# Side-chain replacements in a minibinder against an OmpA-like domain

The target was an OmpA-like domain-containing protein from unclassified Candidatus Rokubacteria.

Target sequence: MENVQFESGRAEIQAKCADKIAKLAAWMNENRQVAIALDGHVDDTKANDNDPTLGGRRVSAVRGALIAAGIAPGRISAGTFGAREPVCRDATDECLALNRRVEVLGARP

Starting binder sequence: MSVEEIIKKMIEKFKKELSELEKEPPSEMKKLKFRILKRDYYSLLNEIEGLPLSPEVKKAKEDFEEFLNKKVEEVMNQ

Backbone model:
Amino acid sequence: MENVQFESGRAEIQAKCADKIAKLAAWMNENRQVAIALDGHVDDTKANDNDPTLGGRRVSAVRGALIAAGIAPGRISAGTFGAREPVCRDATDECLALNRRVEVLGARP
Amino acid sequence: MSVEEIIKKMIEKFKKELSELEKEPPSEMKKLKFRILKRDYYSLLNEIEGLPLSPEVKKAKEDFEEFLNKKVEEVMNQ
Repeated sequence: MENVQFESGRAEIQAKCADKIAKLAAWMNENRQVAIALDGHVDDTKANDNDPTLGGRRVSAVRGALIAAGIAPGRISAGTFGAREPVCRDATDECLALNRRVEVLGARP
Repeated sequence: MSVEEIIKKMIEKFKKELSELEKEPPSEMKKLKFRILKRDYYSLLNEIEGLPLSPEVKKAKEDFEEFLNKKVEEVMNQ
């Protein structure tokens, strides 16, 4: 599934991502055996994104939206890598923005 | 028990979980479990960052981090 991207220093799910969350929830409802991991990430090269709580808050927002959409909490494993697993290391703003994300990984038993 | 003894036991718990996961056949679920194990270990590393740890415990945590990353990479490329 696609990553959920975040504005620098923010943990609010952007309005443009609401459709992604709804589609993920619908897919999980149609495939009740699927479990997912939500992995939070931050960009520690920006002062306002260098907050040790931010990755957890981002993943909590996505997890909460899925639960509100009817997904059982036990199907969701949520946590954060903080800044330890960047997808892009170049110093450009476009590259660093890719790191501000919640990754979704799903699997069938 | 001491904080360091608790940390050592947590690392041993992670090692045991890794050993059990390695026994599972290749699957999407195995990859997911390895990703979750790595993330949970990094959550531990973040929680203990800055604690005054003995050289023995620092080495144990760093050695397992390296070993875990190698194993996760191998599983993800199966």

Every structure and binding outcome here was predicted by computation, and nothing was measured.

## The binder's second helix and the loop after it

The first variant changed the binder's glutamate 28 to aspartate and arginine 35 to lysine, both in the second helix. Glu28 had rested on target Ala107, while Arg35 had formed salt bridges with target Asp39 and Glu103 and packed against Phe81 and Leu105. Predicted affinity fell sharply, and the starting design remained the reference. No reliable pose emerged. Both replacements kept their charge but shortened the side chain, and their effects could not be separated.

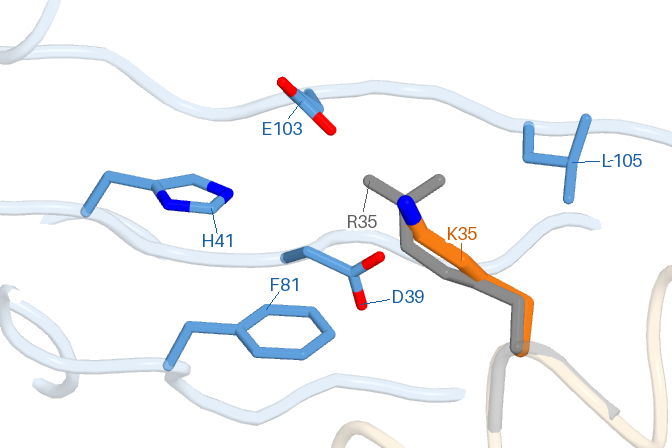
Arginine 35 to lysine near target Asp39, Phe81, Glu103 and Leu105, with the old side chain gray, the new one orange and target residues blue. Here and below, any dashes link polar atoms that lie close in one sampled model; the text follows the consensus of the predictions, so the two can differ.

Next came isoleucine 36 to histidine, where the binder had packed on the target's strand residues Ala37 and Ser77. By the model's reckoning, this variant was a much weaker binder than the reference. It could not be placed with confidence. A polar ring probably suited this small patch less well than a branched hydrocarbon.

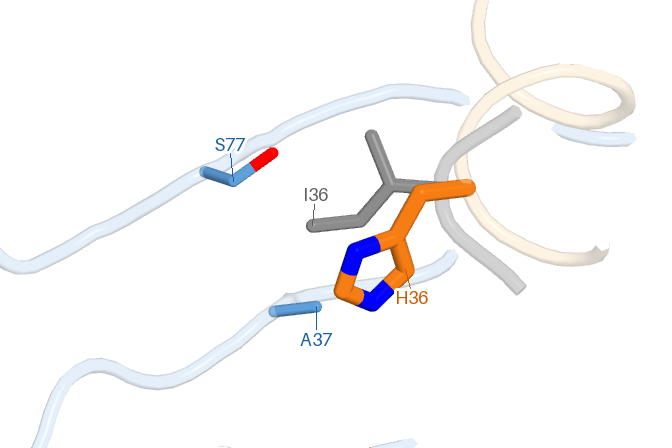
Isoleucine 36 to histidine beside target Ala37 and Ser77.

Arginine 35 to threonine, made alone, altered the binder residue that bridged target Asp39 and Glu103. The model returned far looser binding and no dependable pose. Threonine had neither the charge nor the length to engage those carboxylates. Together with the lysine variant, this suggested that the starting interface relied on arginine's reach.

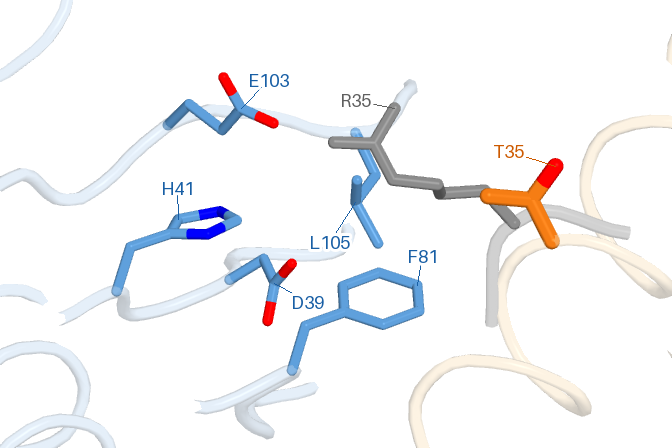
Arginine 35 to threonine near target Asp39, Phe81, Glu103 and Leu105.

In the loop after the second helix, glutamate 49 to arginine replaced the binder's salt-bridge partner for target Arg84. Predicted binding worsened, and the reference stood. The pose was uncertain, but turning an attractive pair into two neighboring positive charges was a plausible cause.

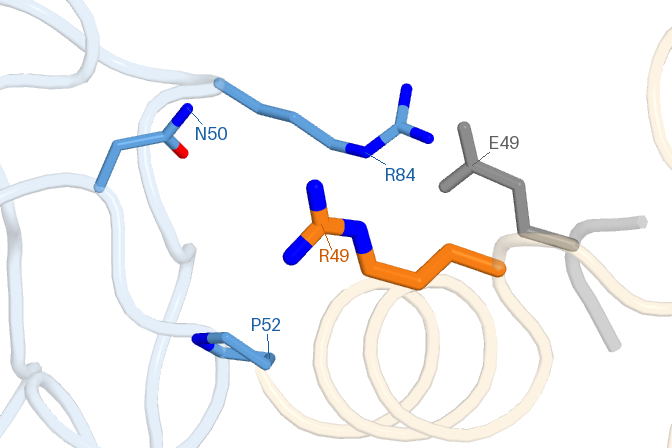
Glutamate 49 to arginine with target Asn50, Pro52 and Arg84.

## The target's Phe81 loop and neighboring strands

Lysine 38 to arginine changed a binder residue that had packed on target Phe81 and Glu85 and formed a salt bridge with the latter. Computed affinity improved, and this variant became the reference. Arg38 kept the salt bridge without the packing. Elsewhere, binder Glu28, Leu32 and Arg35 loosened their contacts with target Ala107, Ala35 and Phe81, respectively. The broad guanidinium group may have paired better with the carboxylate, though the contacts alone did not explain the gain.

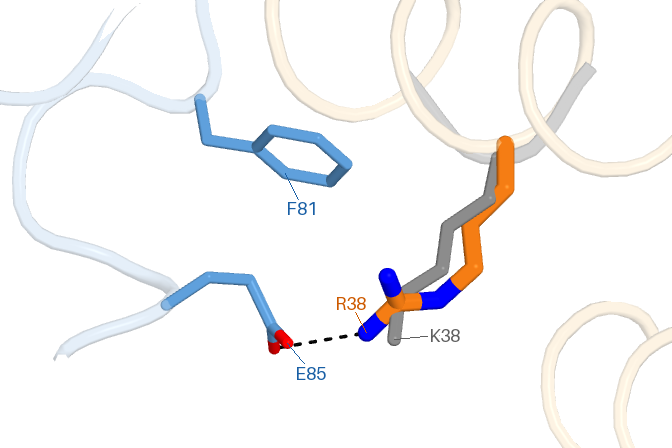
Lysine 38 to arginine beside target Phe81 and Glu85.

The same binder position, now paired with target Glu85, was then changed from arginine 38 to tyrosine. The model judged this a far weaker binder than the reference and found no convincing pose. Tyrosine could donate a hydrogen bond, but the loss of charge probably mattered more.

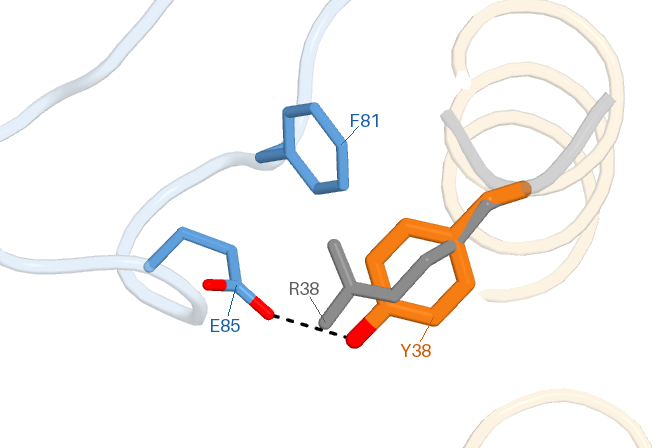
Arginine 38 to tyrosine beside target Phe81 and Glu85.

Arginine 39 to tyrosine altered a residue in the middle of the binder's second helix. Arg39 had formed a salt bridge with target Asp39, hydrogen-bonded to Ser77 and the backbones of Leu38 and Ser77, and lain along Ala78 through Phe81. Much looser binding was predicted, with no trustworthy pose. A rigid, neutral ring seemed unable to reproduce a network built on a flexible, charged side chain with several hydrogen-bond donors.

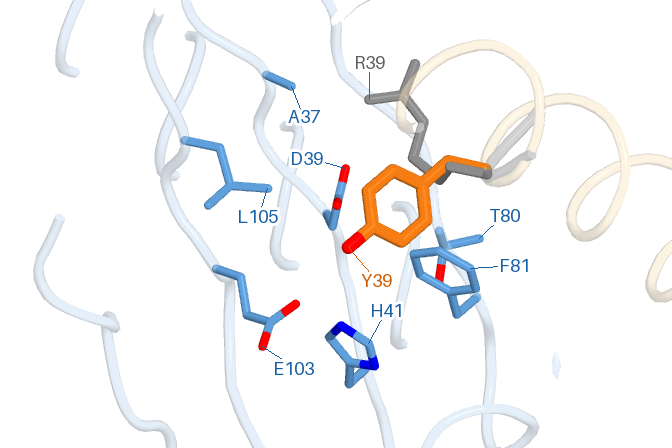
Arginine 39 to tyrosine, overlaid on the earlier design's pose, with target Ala37, Asp39, Thr80 and Phe81.

One variant combined glutamate 28 to methionine with glutamate 49 to leucine. Binder Glu28 by then only grazed target Ala107, whereas Glu49 still paired with Arg84. Modelled binding worsened greatly, and the binder had no well-defined placement. Losing the salt bridge was the likelier cause, although neither replacement was tested alone.

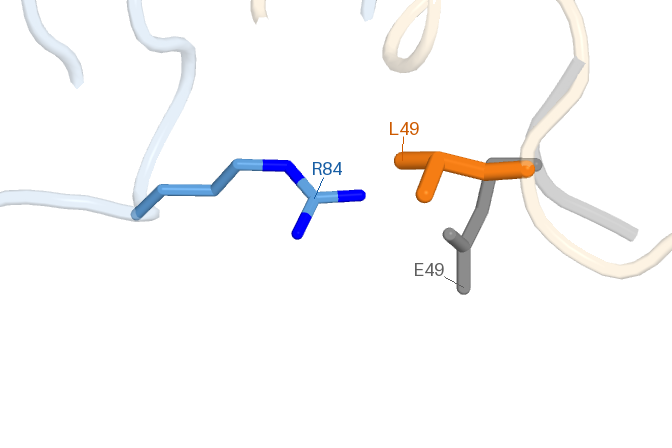
Glutamate 49 to leucine next to target Arg84.

Tyrosine 42 to methionine replaced the binder ring that lay against target Phe81 and Arg84. Predicted affinity was severely compromised, and no reliable complex was obtained. Methionine was hydrophobic, but it probably could not match the flat surface that tyrosine offered to an aromatic ring and an arginine.

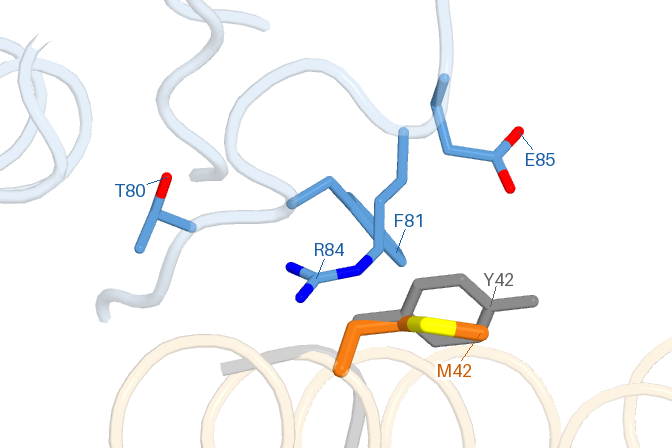
Tyrosine 42 to methionine with target Thr80, Phe81, Arg84 and Glu85.

## The target's strand surface and charged side chains

Leucine 32 to phenylalanine enlarged a binder residue that packed on target Leu105 and Ala107. By the model's reckoning, this was a stronger binder, and it became the reference, carrying Arg38 forward. Phe32 spread across two target strands, touching Ala35, Ile36, Ala37, Leu105, Gly106 and Ala107. The small alanine and glycine residues apparently left room for a broad ring.

Hydrogen bonds shifted too. Binder Ser43 gained a backbone bond to target Thr80, and binder Asn46 traded target Arg84 and the Phe81 backbone for the Pro52 backbone. Binder Arg39 lost its bond to the backbone of target Ser77.

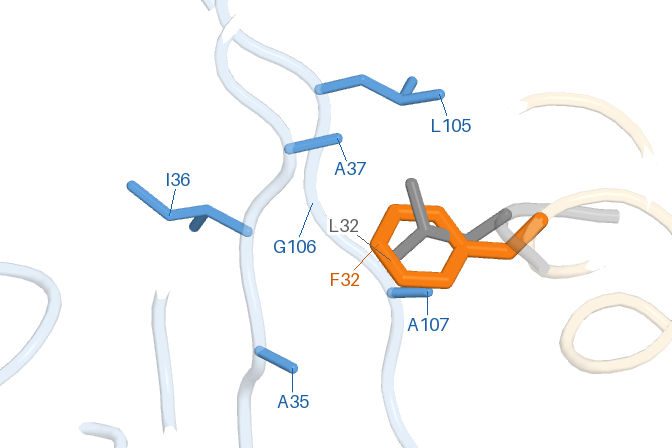
Leucine 32 to phenylalanine over target Ala35, Ile36, Ala37, Leu105, Gly106 and Ala107.

Arginine 39 to histidine changed the binder residue that still linked target Leu38, Asp39 and Ser77 through Phe81. The prediction was far looser binding, without a credible pose. Histidine, shorter and mostly neutral, presumably could not sustain the salt bridge and the surrounding hydrogen bonds.

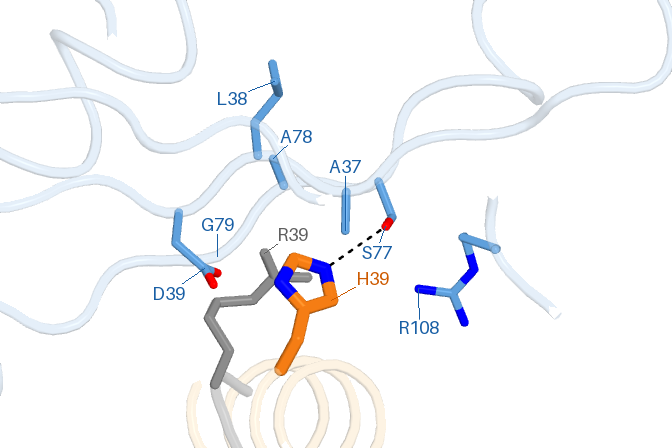
Arginine 39 to histidine among target Ala37, Leu38, Asp39, Ser77, Ala78 and Gly79.

Arginine 38 to tyrosine was then paired with glutamate 49 to lysine. The old binder residues had formed salt bridges with target Glu85 and Arg84, respectively. Computed binding worsened markedly. Tyr38 packed on Phe81 and hydrogen-bonded to Glu85, Lys49 found no lasting partner, and binder Met29 lost contact with target Arg108. The new tyrosine contacts apparently could not offset the loss of both salt bridges.

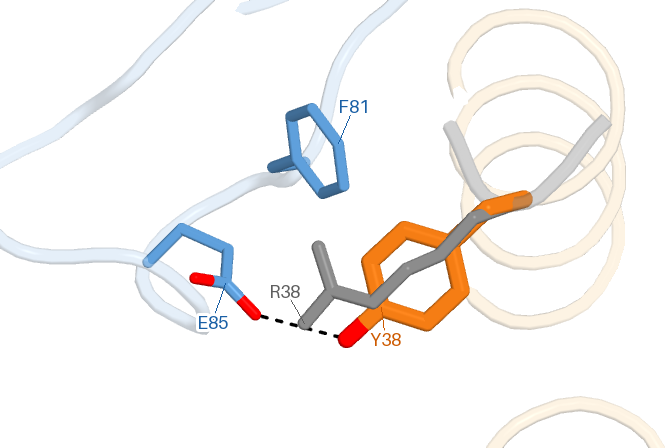
Arginine 38 to tyrosine beside target Phe81 and Glu85.

## The binder's first and third helices

Isoleucine 6 to glutamate, in the first helix, came together with glutamate 65 to lysine, in the third. Neither old residue had touched the target consistently. Predicted affinity improved, and both replacements entered the reference alongside Phe32 and Arg38. Glu6 made no persistent target contact, and Lys65 sat near target Arg84, a like charge that would ordinarily repel it. The contacts did not account for the improvement, and neither replacement could be credited alone.

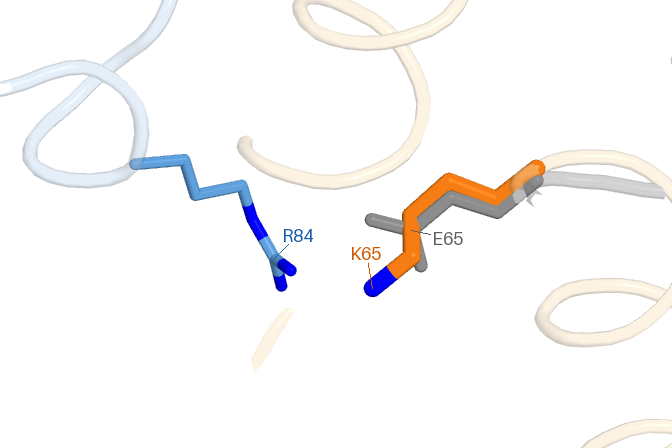
Glutamate 65 to lysine near target Arg84.

## Packing and charge across the binding face

Phenylalanine 32 to leucine restored the binder's original residue where the ring had covered target Ala35 through Ala37 and Leu105 through Ala107. The model rated this variant a much weaker binder than the reference. Leu32 reached only Leu105 and Ala107. Binder Arg35 picked up packing on target Leu105, but the backbone bond between binder Ser43 and target Thr80 disappeared. The reversal supported the inference that covering both strands mattered.

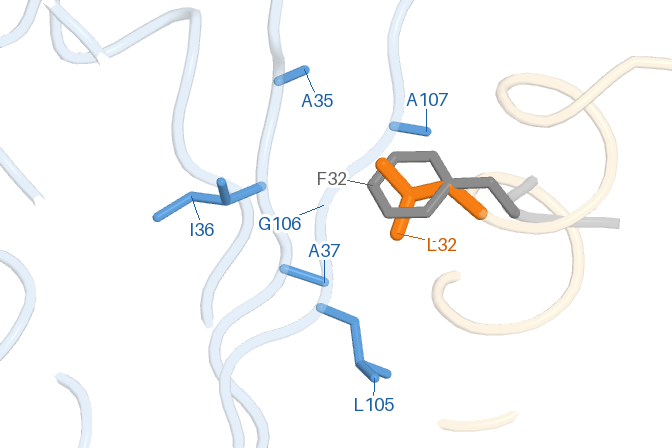
Phenylalanine 32 to leucine over target Ala35, Ile36, Ala37, Leu105, Gly106 and Ala107.

Arginine 39 to histidine was also made in this reference, where binder Arg39 retained its bonds to target Leu38, Asp39 and Ser77. Far looser binding was again predicted, and the pose was unresolved. The replacements at binder positions 6 and 65 had apparently not eased the need for this arginine.

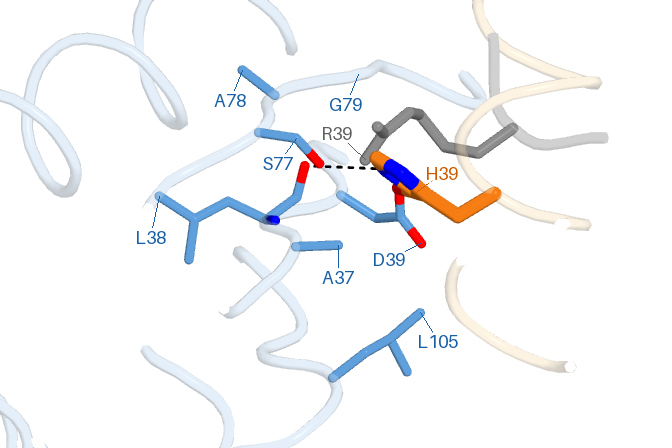
Arginine 39 to histidine among target Ala37, Leu38, Asp39, Ser77, Ala78 and Gly79.

Glutamate 49 to lysine, this time alone, reversed the binder charge that paired with target Arg84. Modelled binding worsened sharply. Lys49 merely brushed target Asn50, and the salt bridge was gone. Every variant with arginine, leucine or lysine here had fared worse, consistent with a need for negative charge.

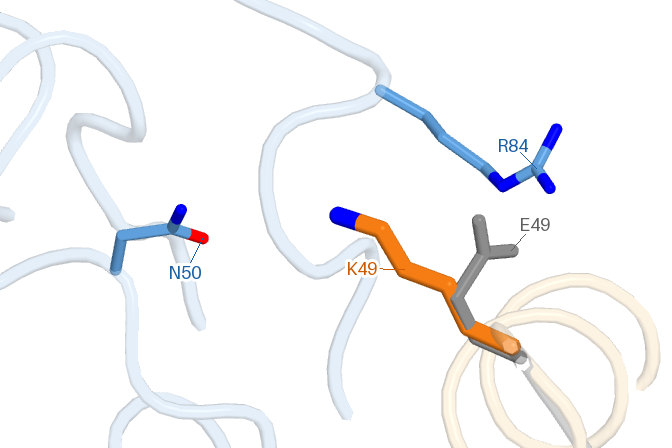
Glutamate 49 to lysine with target Asn50 and Arg84.

Tyrosine 42 to threonine put a small, branched residue where the binder had packed on target Phe81 and Arg84. Expected affinity dropped steeply, and the model settled on no firm pose. Threonine kept a hydroxyl but was probably too short to cover these loop residues.

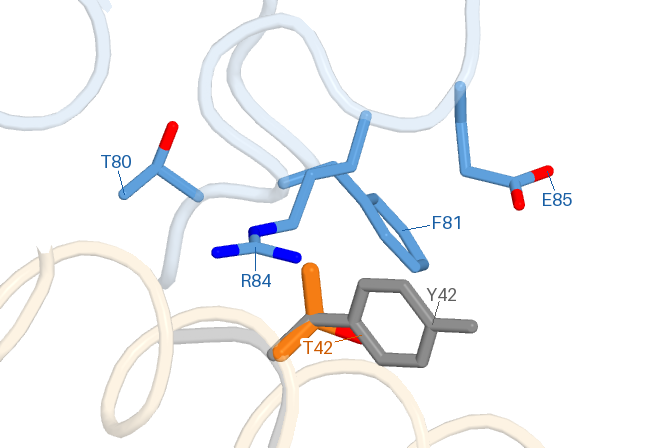
Tyrosine 42 to threonine, overlaid on the earlier design's pose, with target Thr80, Phe81, Arg84 and Glu85.

Tyrosine 42 to asparagine placed an amide at the same contact with target Phe81 and Arg84. By the model's reckoning, this was a far weaker binder than the reference, also lacking a dependable pose. Methionine, threonine and asparagine differed in polarity, so the missing aromatic ring was the simplest shared explanation.

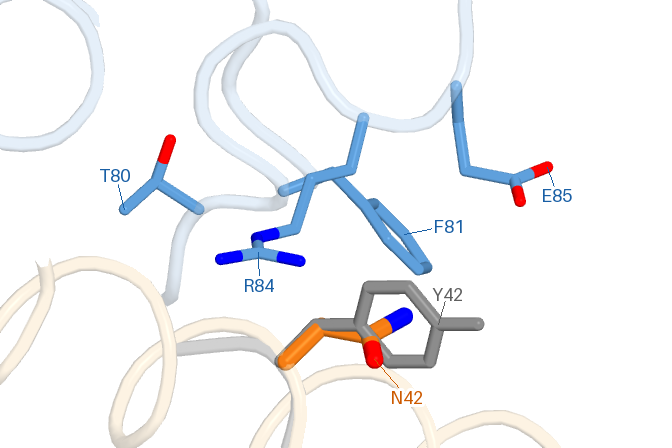
Tyrosine 42 to asparagine, overlaid on the earlier design's pose, with target Thr80, Phe81, Arg84 and Glu85.

Leucine 21 to isoleucine was combined with arginine 38 to lysine. Binder Leu21, in the first helix, had made no regular target contact, while Arg38 had paired with target Glu85. The model predicted much looser binding. Ile21 stayed clear of the target, and Lys38 kept the salt bridge and packed on Phe81, so the contacts did not explain the loss. The result fitted the earlier preference for arginine, but Ile21 might also have disturbed the binder's own packing.

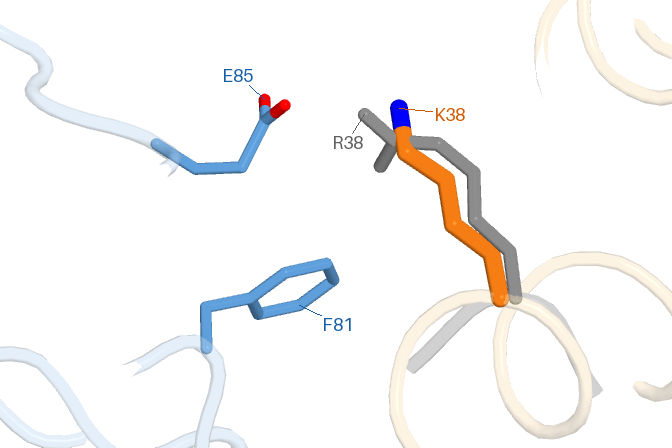
Arginine 38 to lysine beside target Phe81 and Glu85.

## What this target wants from a binder

The best design carried isoleucine 6 to glutamate, leucine 32 to phenylalanine, lysine 38 to arginine and glutamate 65 to lysine. It was predicted to bind far better than the starting design, with a confidently modelled interface.

Final binder sequence: MSVEEEIKKMIEKFKKELSELEKEPPSEMKKFKFRILRRDYYSLLNEIEGLPLSPEVKKAKEDFKEFLNKKVEEVMNQ

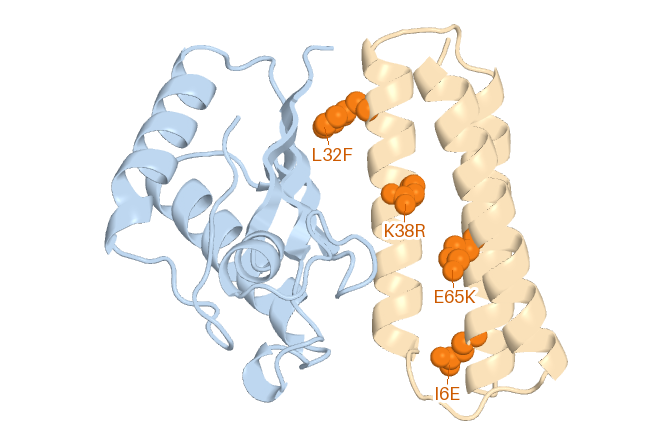
The whole final complex, with the target pale blue, the binder pale orange and side chains that differ from the start as orange spheres.

The predictions favored a helix that covered the target's strands and met its charges with opposite ones. On the strands, they favored phenylalanine at binder position 32, spanning the surface around target Ala37 and Leu105, with hydrophobic Ile36 beside it. Binder Arg39 appeared central, pairing with target Asp39 and hydrogen-bonding to Ser77 and the Leu38 backbone.

At the target's loop, the preferred binder residues were arginine at 38 for Glu85, tyrosine at 42 against Phe81 and Arg84, and glutamate at 49 for Arg84. Binder Met29, Ser43, Leu45 and Asn46 added contacts but were never varied. Binder Arg35 seemed important early, although it was not among the final design's steady contacts. The benefit of Glu6 with Lys65 remained unexplained.

The predictions argued against histidine at binder position 36, a ring in place of Arg38 or Arg39, shrinking Arg35 or Phe32, removing the ring at 42, and losing or reversing the negative charge at 49.